Side-chain substitutions in an antibody against a 2Fe-2S ferredoxin-type protein

The target was a 2Fe-2S ferredoxin-type domain-containing protein from Hymenobacteraceae: MPNLVVQNLANRVVKVAQGQTLLKALQADYIDWMHACGAKGRCTTCRLVVVEGLQHFGPLTESEEKCRAKGRLNDNERLACQCTLTGGDAIGLVPEQTKLPHLTYTD

The starting antibody Fv, with its heavy (H:) and light (L:) chains each numbered sequentially, was: VH: QVQLVQSGAEVKKPGASVKVSCKASGYTFTGYGIHWVRQAPGQGLEWMGYIHPHNGETKYNEKFKGKATMTSDTSASTAYMELSSLRSDDTAVYYCAREIVNYRKLDYWGQGTTVTVSS VL: DIVMTQSPSTLSASVGDRVTITCKASQSIDVLVAWYQQKPGKAPKLLISDAEMLESGVPSRFSGSGSGTEFTLTISSLQPDDFATYFCQQKLLYPFTFGQGTKLEIK

Co-folded model of the target and the binder:
Amino acid sequence: MPNLVVQNLANRVVKVAQGQTLLKALQADYIDWMHACGAKGRCTTCRLVVVEGLQHFGPLTESEEKCRAKGRLNDNERLACQCTLTGGDAIGLVPEQTKLPHLTYTD
Amino acid sequence: QVQLVQSGAEVKKPGASVKVSCKASGYTFTGYGIHWVRQAPGQGLEWMGYIHPHNGETKYNEKFKGKATMTSDTSASTAYMELSSLRSDDTAVYYCAREIVNYRKLDYWGQGTTVTVSS
Amino acid sequence: DIVMTQSPSTLSASVGDRVTITCKASQSIDVLVAWYQQKPGKAPKLLISDAEMLESGVPSRFSGSGSGTEFTLTISSLQPDDFATYFCQQKLLYPFTFGQGTKLEIK
Repeated sequence: MPNLVVQNLANRVVKVAQGQTLLKALQADYIDWMHACGAKGRCTTCRLVVVEGLQHFGPLTESEEKCRAKGRLNDNERLACQCTLTGGDAIGLVPEQTKLPHLTYTD
Repeated sequence: QVQLVQSGAEVKKPGASVKVSCKASGYTFTGYGIHWVRQAPGQGLEWMGYIHPHNGETKYNEKFKGKATMTSDTSASTAYMELSSLRSDDTAVYYCAREIVNYRKLDYWGQGTTVTVSS
Repeated sequence: DIVMTQSPSTLSASVGDRVTITCKASQSIDVLVAWYQQKPGKAPKLLISDAEMLESGVPSRFSGSGSGTEFTLTISSLQPDDFATYFCQQKLLYPFTFGQGTKLEIK
């Protein structure tokens, strides 16, 4: 079962089950994460900046491809509401623009 | 039922200050953000900033930095906004609104507080 | 700052009419737009979030659509209670910004 490490949330470790989206895994650990469009892949507020392990993510979804084509999702970013971990562990961080006001970030 | 009840109308002279209150009921006050929005007479809506009562975190529209100070009192379930060094162009209705932070959604609004600044 | 531009500024219509109000964003905001109704002397009321999601208790004659930079609010059959001012608002970036408003008047 791969681990996601959220670097700027004090290196919080989250276990990600096979086929589980990163957002569902974060929610299962009671980690609030922005998803302003309701986790429908229609915006990028749920994006994770991937520091390490990008090759361990499942394929881009159609929603992610559309966001990337519009310049709203960078090559090193995945939508937490859409993406899965299939090949191993990853390290990511919360982007500055989508930080939640009630959480303390370590960067 | 969610309610935001704001303090009453204020008439002030230039140079004075005013503190507007926004009392919340019907929900867990520290679980939601509070935003402030102003509306000058006959004009549109202008976002001023927010406070999150959980930790007192604030963010201000750059236009209102140094003008507005947002605070909260969690024991009274009340948010406050103080406006300093009032000028006639600060005359407006000031609204508070609750935010569901994960959705950036302003779902309930106070009734508004009219602040009139005249010489 | 993201500029939200509404059209028309004023719209005259009769009970039973279908009306459409348009809002344009100065950059792509995906679906991160809300629509508000405001009656004289009253606070704004949230009608629609995420471009098309109708809020609880809002009549089904209201609908929203759009993505990217262009959004519409439609009232399919105007009722007397619908004569008000309508605002769009983007929620992608701080500062949040509103359209200038559309006053819907009885003809």

Every structure and binding outcome described here came from prediction, and none from measurement.

1. The H:Val101Ile variant showed greatly reduced predicted binding compared with the starting design. The valine, in CDR-H3, had rested against the target's Leu100 and Pro101, whereas the isoleucine variant could not be placed reliably. Isoleucine is just as nonpolar and only one carbon larger, so the result suggested a tight limit on space. The start remained the running best.

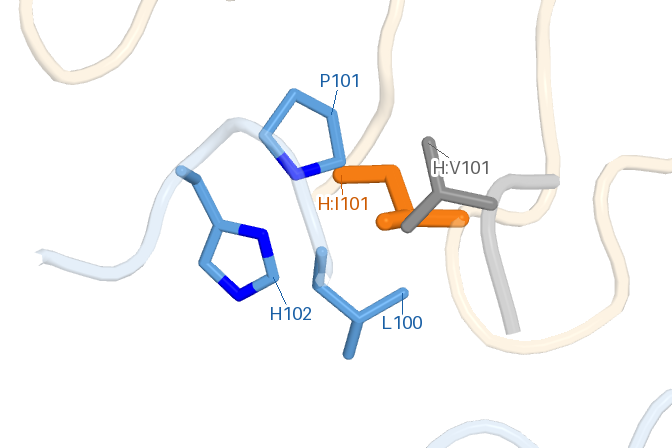
H:Val101Ile is shown near target Leu100, Pro101 and His102, with the old side chain gray, the new one orange and target residues blue. Dashes in these pictures mark polar contacts in a single prediction; the discussion ignores those that don't recur across predictions.

2. According to the prediction, the H:Tyr103His variant bound the target worse than the running best. This CDR-H3 tyrosine had lain against the target's His35 and Ala36. Histidine's smaller ring may have suited that surface less well, but the modelled arrangement was too uncertain to tell. The tyrosine stayed.

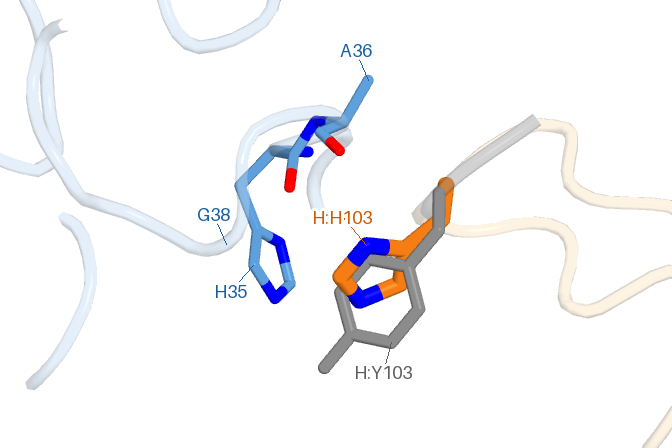
H:Tyr103His is shown with target His35, Ala36 and Gly38.

3. The predicted effect of L:Met53Trp on binding, judged against the running best, was a reduction. The methionine, in CDR-L2, had only grazed the target's Lys40, and no dependable structure emerged with tryptophan. A bulky, largely nonpolar ring was plausibly a poor neighbor for a charged lysine. The substitution was dropped.

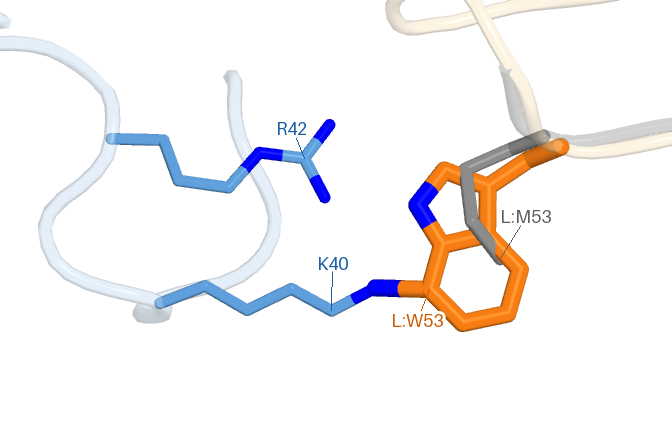
L:Met53Trp is shown with target Lys40 and Arg42.

4. The H:Glu57Trp variant showed essentially unchanged predicted binding. In CDR-H2, the glutamate had touched the target's Pro101, while the tryptophan lay against target Leu103 and Thr104 instead. Elsewhere, L:Asp50 gained a backbone hydrogen bond to target Arg42. The new contacts appeared to be worth about as much as the old, and the running best kept its glutamate.

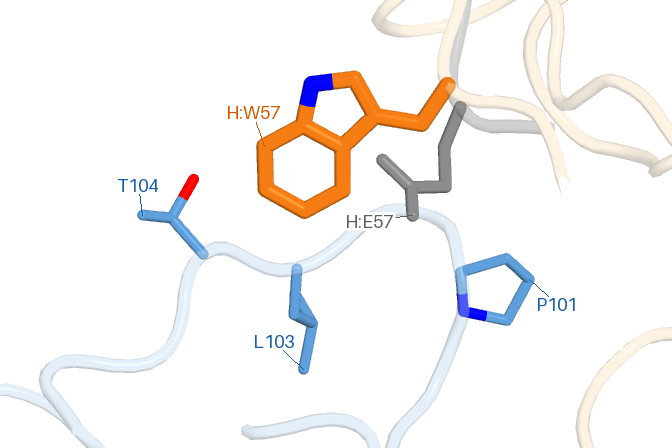
H:Glu57Trp is shown with target Pro101, Leu103 and Thr104.

5. The H:Arg104His variant was predicted to bind far worse than the running best. This CDR-H3 arginine had leaned on the target's Met34 and hydrogen-bonded to the backbone of target Gln97. The variant's placement was uncertain, but histidine is much shorter and probably could not supply both the packing surface and the distant hydrogen-bond donor. Arginine was retained.

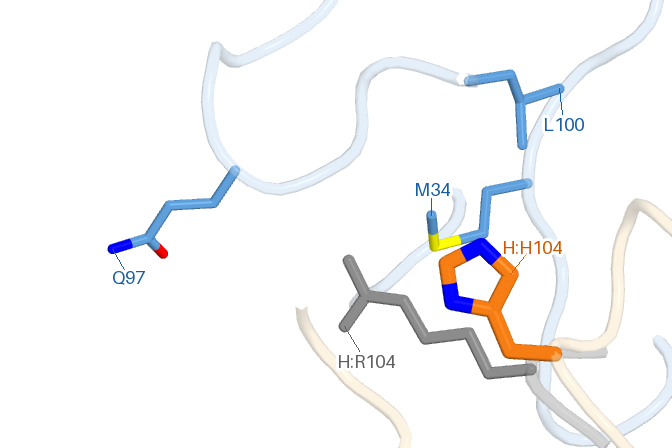
H:Arg104His is shown with target Met34, Gln97 and Leu100.

6. The computed effect of H:Asn102Thr, judged against the running best, was a large improvement in binding. The CDR-H3 asparagine had touched the target's His35 and formed backbone-to-backbone hydrogen bonds with target His35 and Ala36. Threonine preserved all of this and also packed against target Asp32 and Trp33. In the light chain, L:Leu32 gained contact with target Cys37 and L:Lys91 hydrogen-bonded to the backbone of target Ala36, although L:Glu52 stopped packing against target Arg42. Threonine branches close to the main chain and favors extended conformations, so it may have supported the backbone pairing while filling space beside it. This variant became the running best.

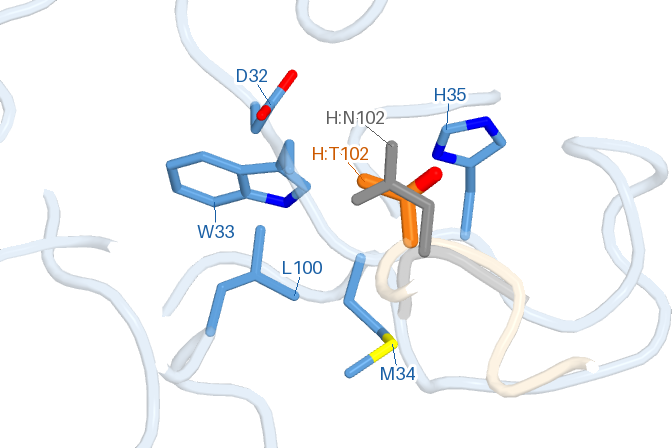
H:Asn102Thr is shown with target Asp32, Trp33, Met34, His35 and Leu100.

7. The H:Tyr103Phe variant showed reduced binding in the prediction. In the new running best, the tyrosine lay against the target's His35 and Gly38, and phenylalanine kept only the His35 contact. Since these side chains differ by just a hydroxyl group, that group seemed to help, perhaps by extending the ring's reach. The substitution was not kept.

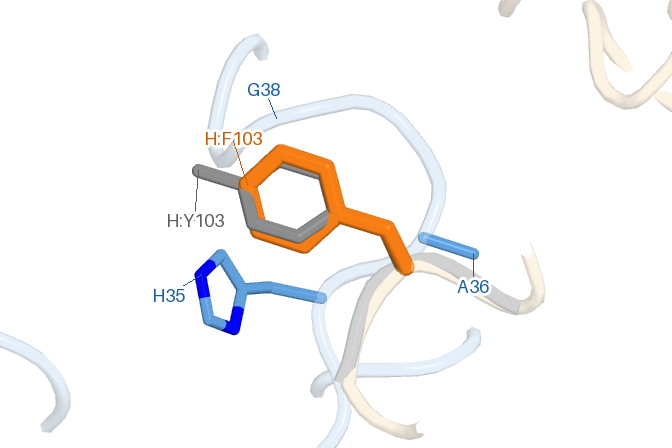
H:Tyr103Phe is shown with target His35, Ala36 and Gly38.

8. According to the prediction, the H:Tyr103Gln variant bound about as well as the running best. Where tyrosine had packed against the target's His35 and Gly38, glutamine merely brushed target Met34, His35, Ala36 and Gly38. L:Glu52 regained its packing against target Arg42, but H:Val101 lost contact with target Leu100, and H:Thr102 lost its backbone bond to target Ala36. The contacts did not explain why glutamine was tolerated when histidine and phenylalanine were not. Tyrosine was carried forward.

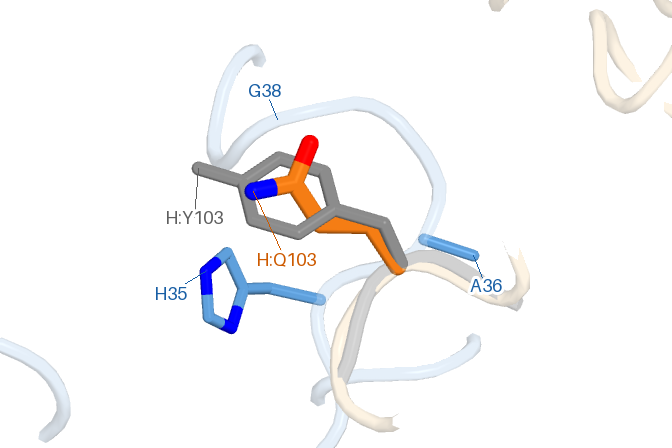
H:Tyr103Gln is shown with target His35, Ala36 and Gly38.

9. Judged against the running best, the predicted effect of L:Asp30Tyr was a large reduction in binding. This CDR-L1 aspartate had touched the target's Cys43 and Arg72, formed a salt bridge with that arginine, and hydrogen-bonded to the backbone of target Thr44. The tyrosine variant gave no trustworthy arrangement. Lost charge and added bulk could both have contributed, and this step could not separate them. Aspartate stayed.

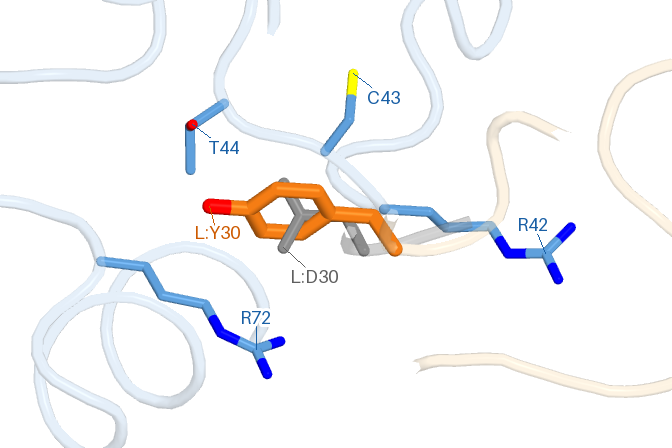
L:Asp30Tyr is shown with target Arg42, Cys43, Thr44 and Arg72.

10. The H:Val101Trp variant showed much weaker computed binding than the running best. Tryptophan gave up valine's contacts with the target's Leu100 and Pro101 and met target His102 instead. A new hydrogen bond from L:Asp30 to target Thr44 did not compensate. Together with the isoleucine result, this suggested that only a compact side chain fitted here, and valine was kept.

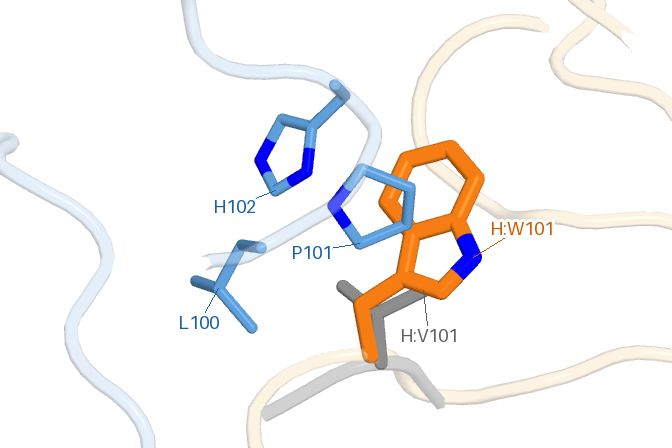
H:Val101Trp is shown with target Leu100, Pro101 and His102.

11. The L:Leu92Asp variant was predicted to bind better than the running best. The leucine, in CDR-L3, had made no consistent contact with the target, whereas aspartate formed a salt bridge with target Arg72. L:Ser28 also gained a backbone hydrogen bond to that arginine, and L:Asp30 gained a salt bridge with Lys70, in a target helix. The likely benefit was that an idle nonpolar side chain gave way to a charge complementing a basic patch. The substitution joined H:Asn102Thr in the running best.

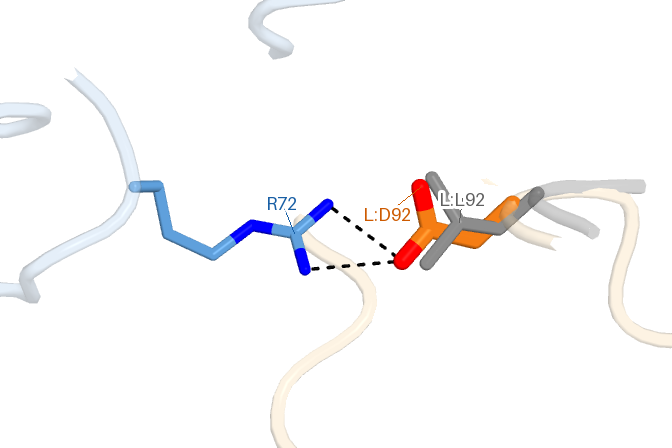
L:Leu92Asp is shown with target Arg72.

12. The modelled effect of L:Asp30Gln on binding, relative to the running best, was a reduction. Glutamine kept the contacts with the target's Cys43 and Arg72 and the hydrogen bond to the target's Thr44 backbone. However, the salt bridges with target Lys70 and Arg72 disappeared, as did the bond from L:Ser28 to that arginine. With the packing preserved, the missing negative charge was the likeliest cause. The substitution was set aside.

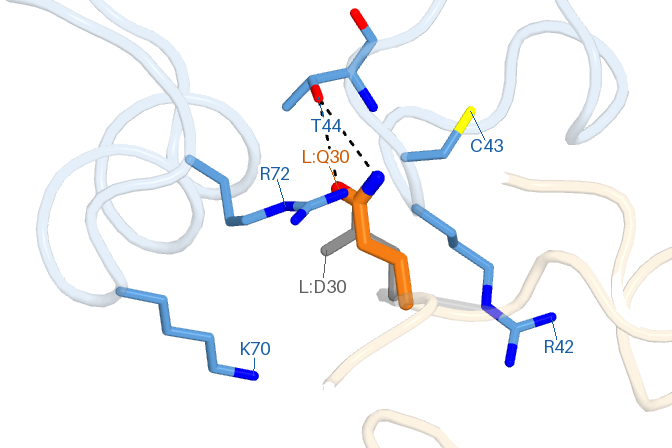
L:Asp30Gln is shown with target Arg42, Cys43, Thr44, Lys70 and Arg72.

13. The H:His52Leu variant showed sharply reduced predicted binding. This CDR-H2 histidine had sat against the target's Pro101 and His102, and with leucine the complex could not be modelled with confidence. Flat rings often pack well against proline and other rings, a fit that a branched aliphatic side chain may have failed to reproduce. The running best was unchanged.

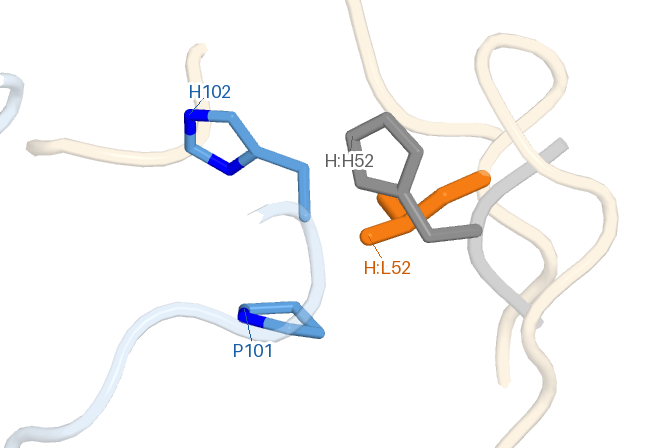
H:His52Leu is shown with target Pro101 and His102.

14. According to the prediction, the L:Met53Ser variant bound better than the running best. Serine replaced methionine's glancing contact with the target's Lys40 with a hydrogen bond. L:Asp50 gained a salt bridge to the same lysine, and L:Leu32 gained contact with target Thr45. A small polar residue may have given the lysine both a partner and room to approach the aspartate, which would also fit the earlier tryptophan result. The substitution was carried into the running best.

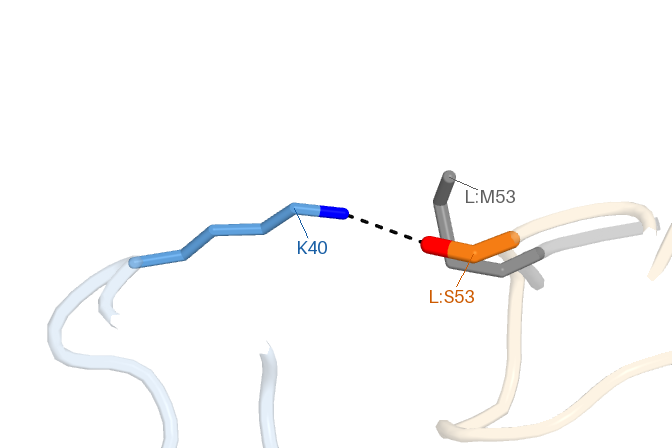
L:Met53Ser is shown with target Lys40.

15. The predicted effect of H:His52Tyr, judged against the running best, was a large reduction in binding. Like histidine, tyrosine touched the target's Pro101 and His102, but H:Val101 lost contact with target Pro101 and L:Leu32 with target Thr45. The larger ring may have held its own contacts while displacing the target from others, so aromatic character alone appeared insufficient. Histidine stayed.

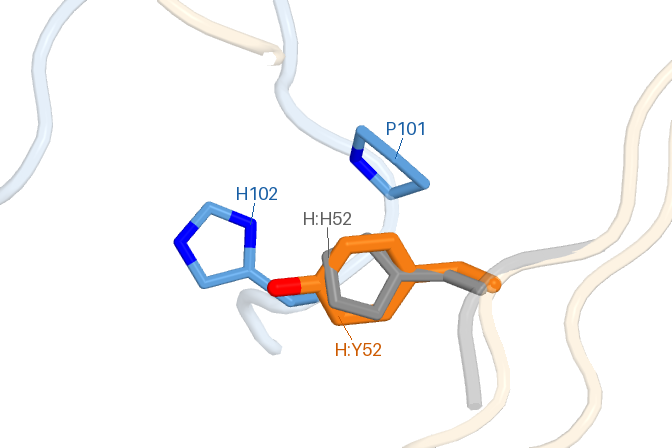
H:His52Tyr is shown with target Pro101 and His102.

16. The H:His52Thr variant showed far weaker modelled binding than the running best. Threonine still reached the target's His102, but neither it nor H:Val101 now packed against target Pro101. It was probably too small to cover the proline. Taken with leucine and tyrosine, this pointed to a need for histidine's particular size and shape, and the substitution was dropped.

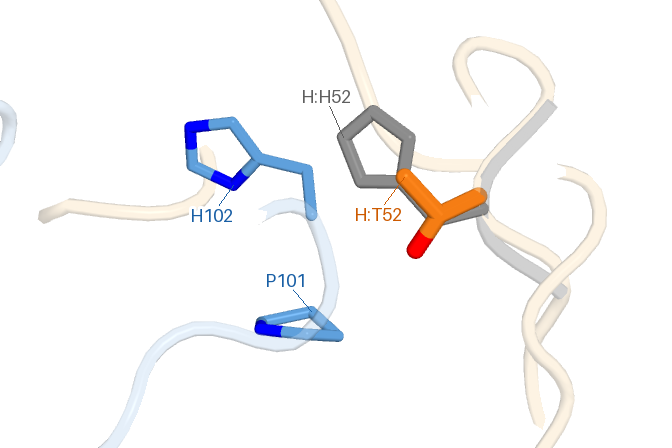
H:His52Thr is shown with target Pro101 and His102.

17. The L:Asp30Met variant was predicted to bind worse than the running best. Methionine kept aspartate's packing against the target's Cys43 and Arg72 and added target Thr44, but it could not form the salt bridge with the arginine. H:Val101 also lost contact with target Pro101, and L:Leu32 with target Thr45. As with glutamine, neutral packing seemed a poor exchange for charge pairing, and aspartate was retained.

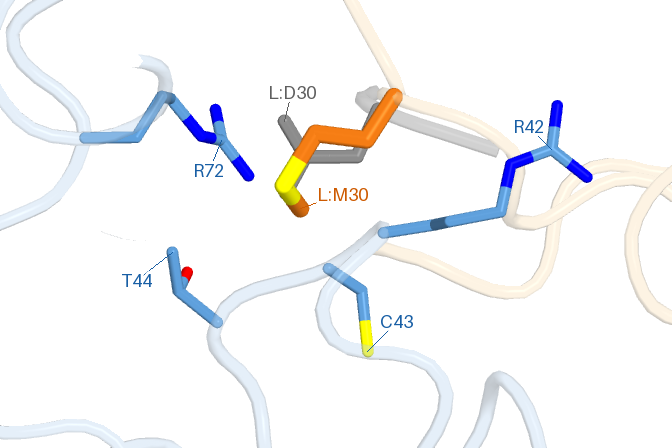
L:Asp30Met is shown with target Arg42, Cys43, Thr44 and Arg72.

The best design overall was the variant from step 14, carrying H:Asn102Thr, L:Leu92Asp and L:Met53Ser. It was predicted to bind far better than the start, and its interface was modelled with confidence. Its sequence was: VH: QVQLVQSGAEVKKPGASVKVSCKASGYTFTGYGIHWVRQAPGQGLEWMGYIHPHNGETKYNEKFKGKATMTSDTSASTAYMELSSLRSDDTAVYYCAREIVTYRKLDYWGQGTTVTVSS VL: DIVMTQSPSTLSASVGDRVTITCKASQSIDVLVAWYQQKPGKAPKLLISDAESLESGVPSRFSGSGSGTEFTLTISSLQPDDFATYFCQQKDLYPFTFGQGTKLEIK

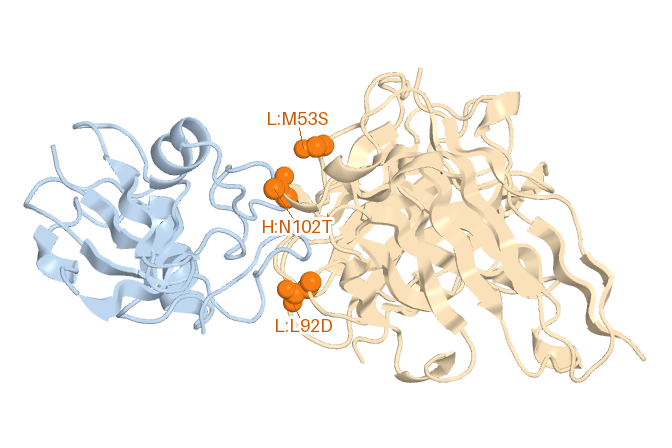
The whole final complex is shown with the target pale blue, the binder pale orange and the side chains that differ from the start as orange spheres.

The predictions favored a binder that met this target's loops with closely fitted shapes on the heavy chain. Around the target's Leu100, Pro101 and His102, they preferred the compact H:Val101 and the small ring of H:His52, and every replacement tried at either position carried a large predicted cost. Along the target's Asp32 to Ala36, they favored H:Thr102, which combined backbone pairing with close side-chain packing. They also favored the long hydrogen-bond donor H:Arg104, which reached target Met34 and Gln97. There was more latitude at H:Glu57, which tolerated tryptophan, and some at H:Tyr103, which tolerated glutamine but neither histidine nor phenylalanine.

On the light chain, the predictions favored short acidic or polar partners for the target's basic residues: L:Asp30 and L:Asp92 for target Arg72, and L:Ser53 alongside L:Asp50 for target Lys40. They argued against removing the charge of L:Asp30, putting a bulky ring in place of L:Ser53, enlarging H:Val101, reshaping H:His52 or shortening H:Arg104.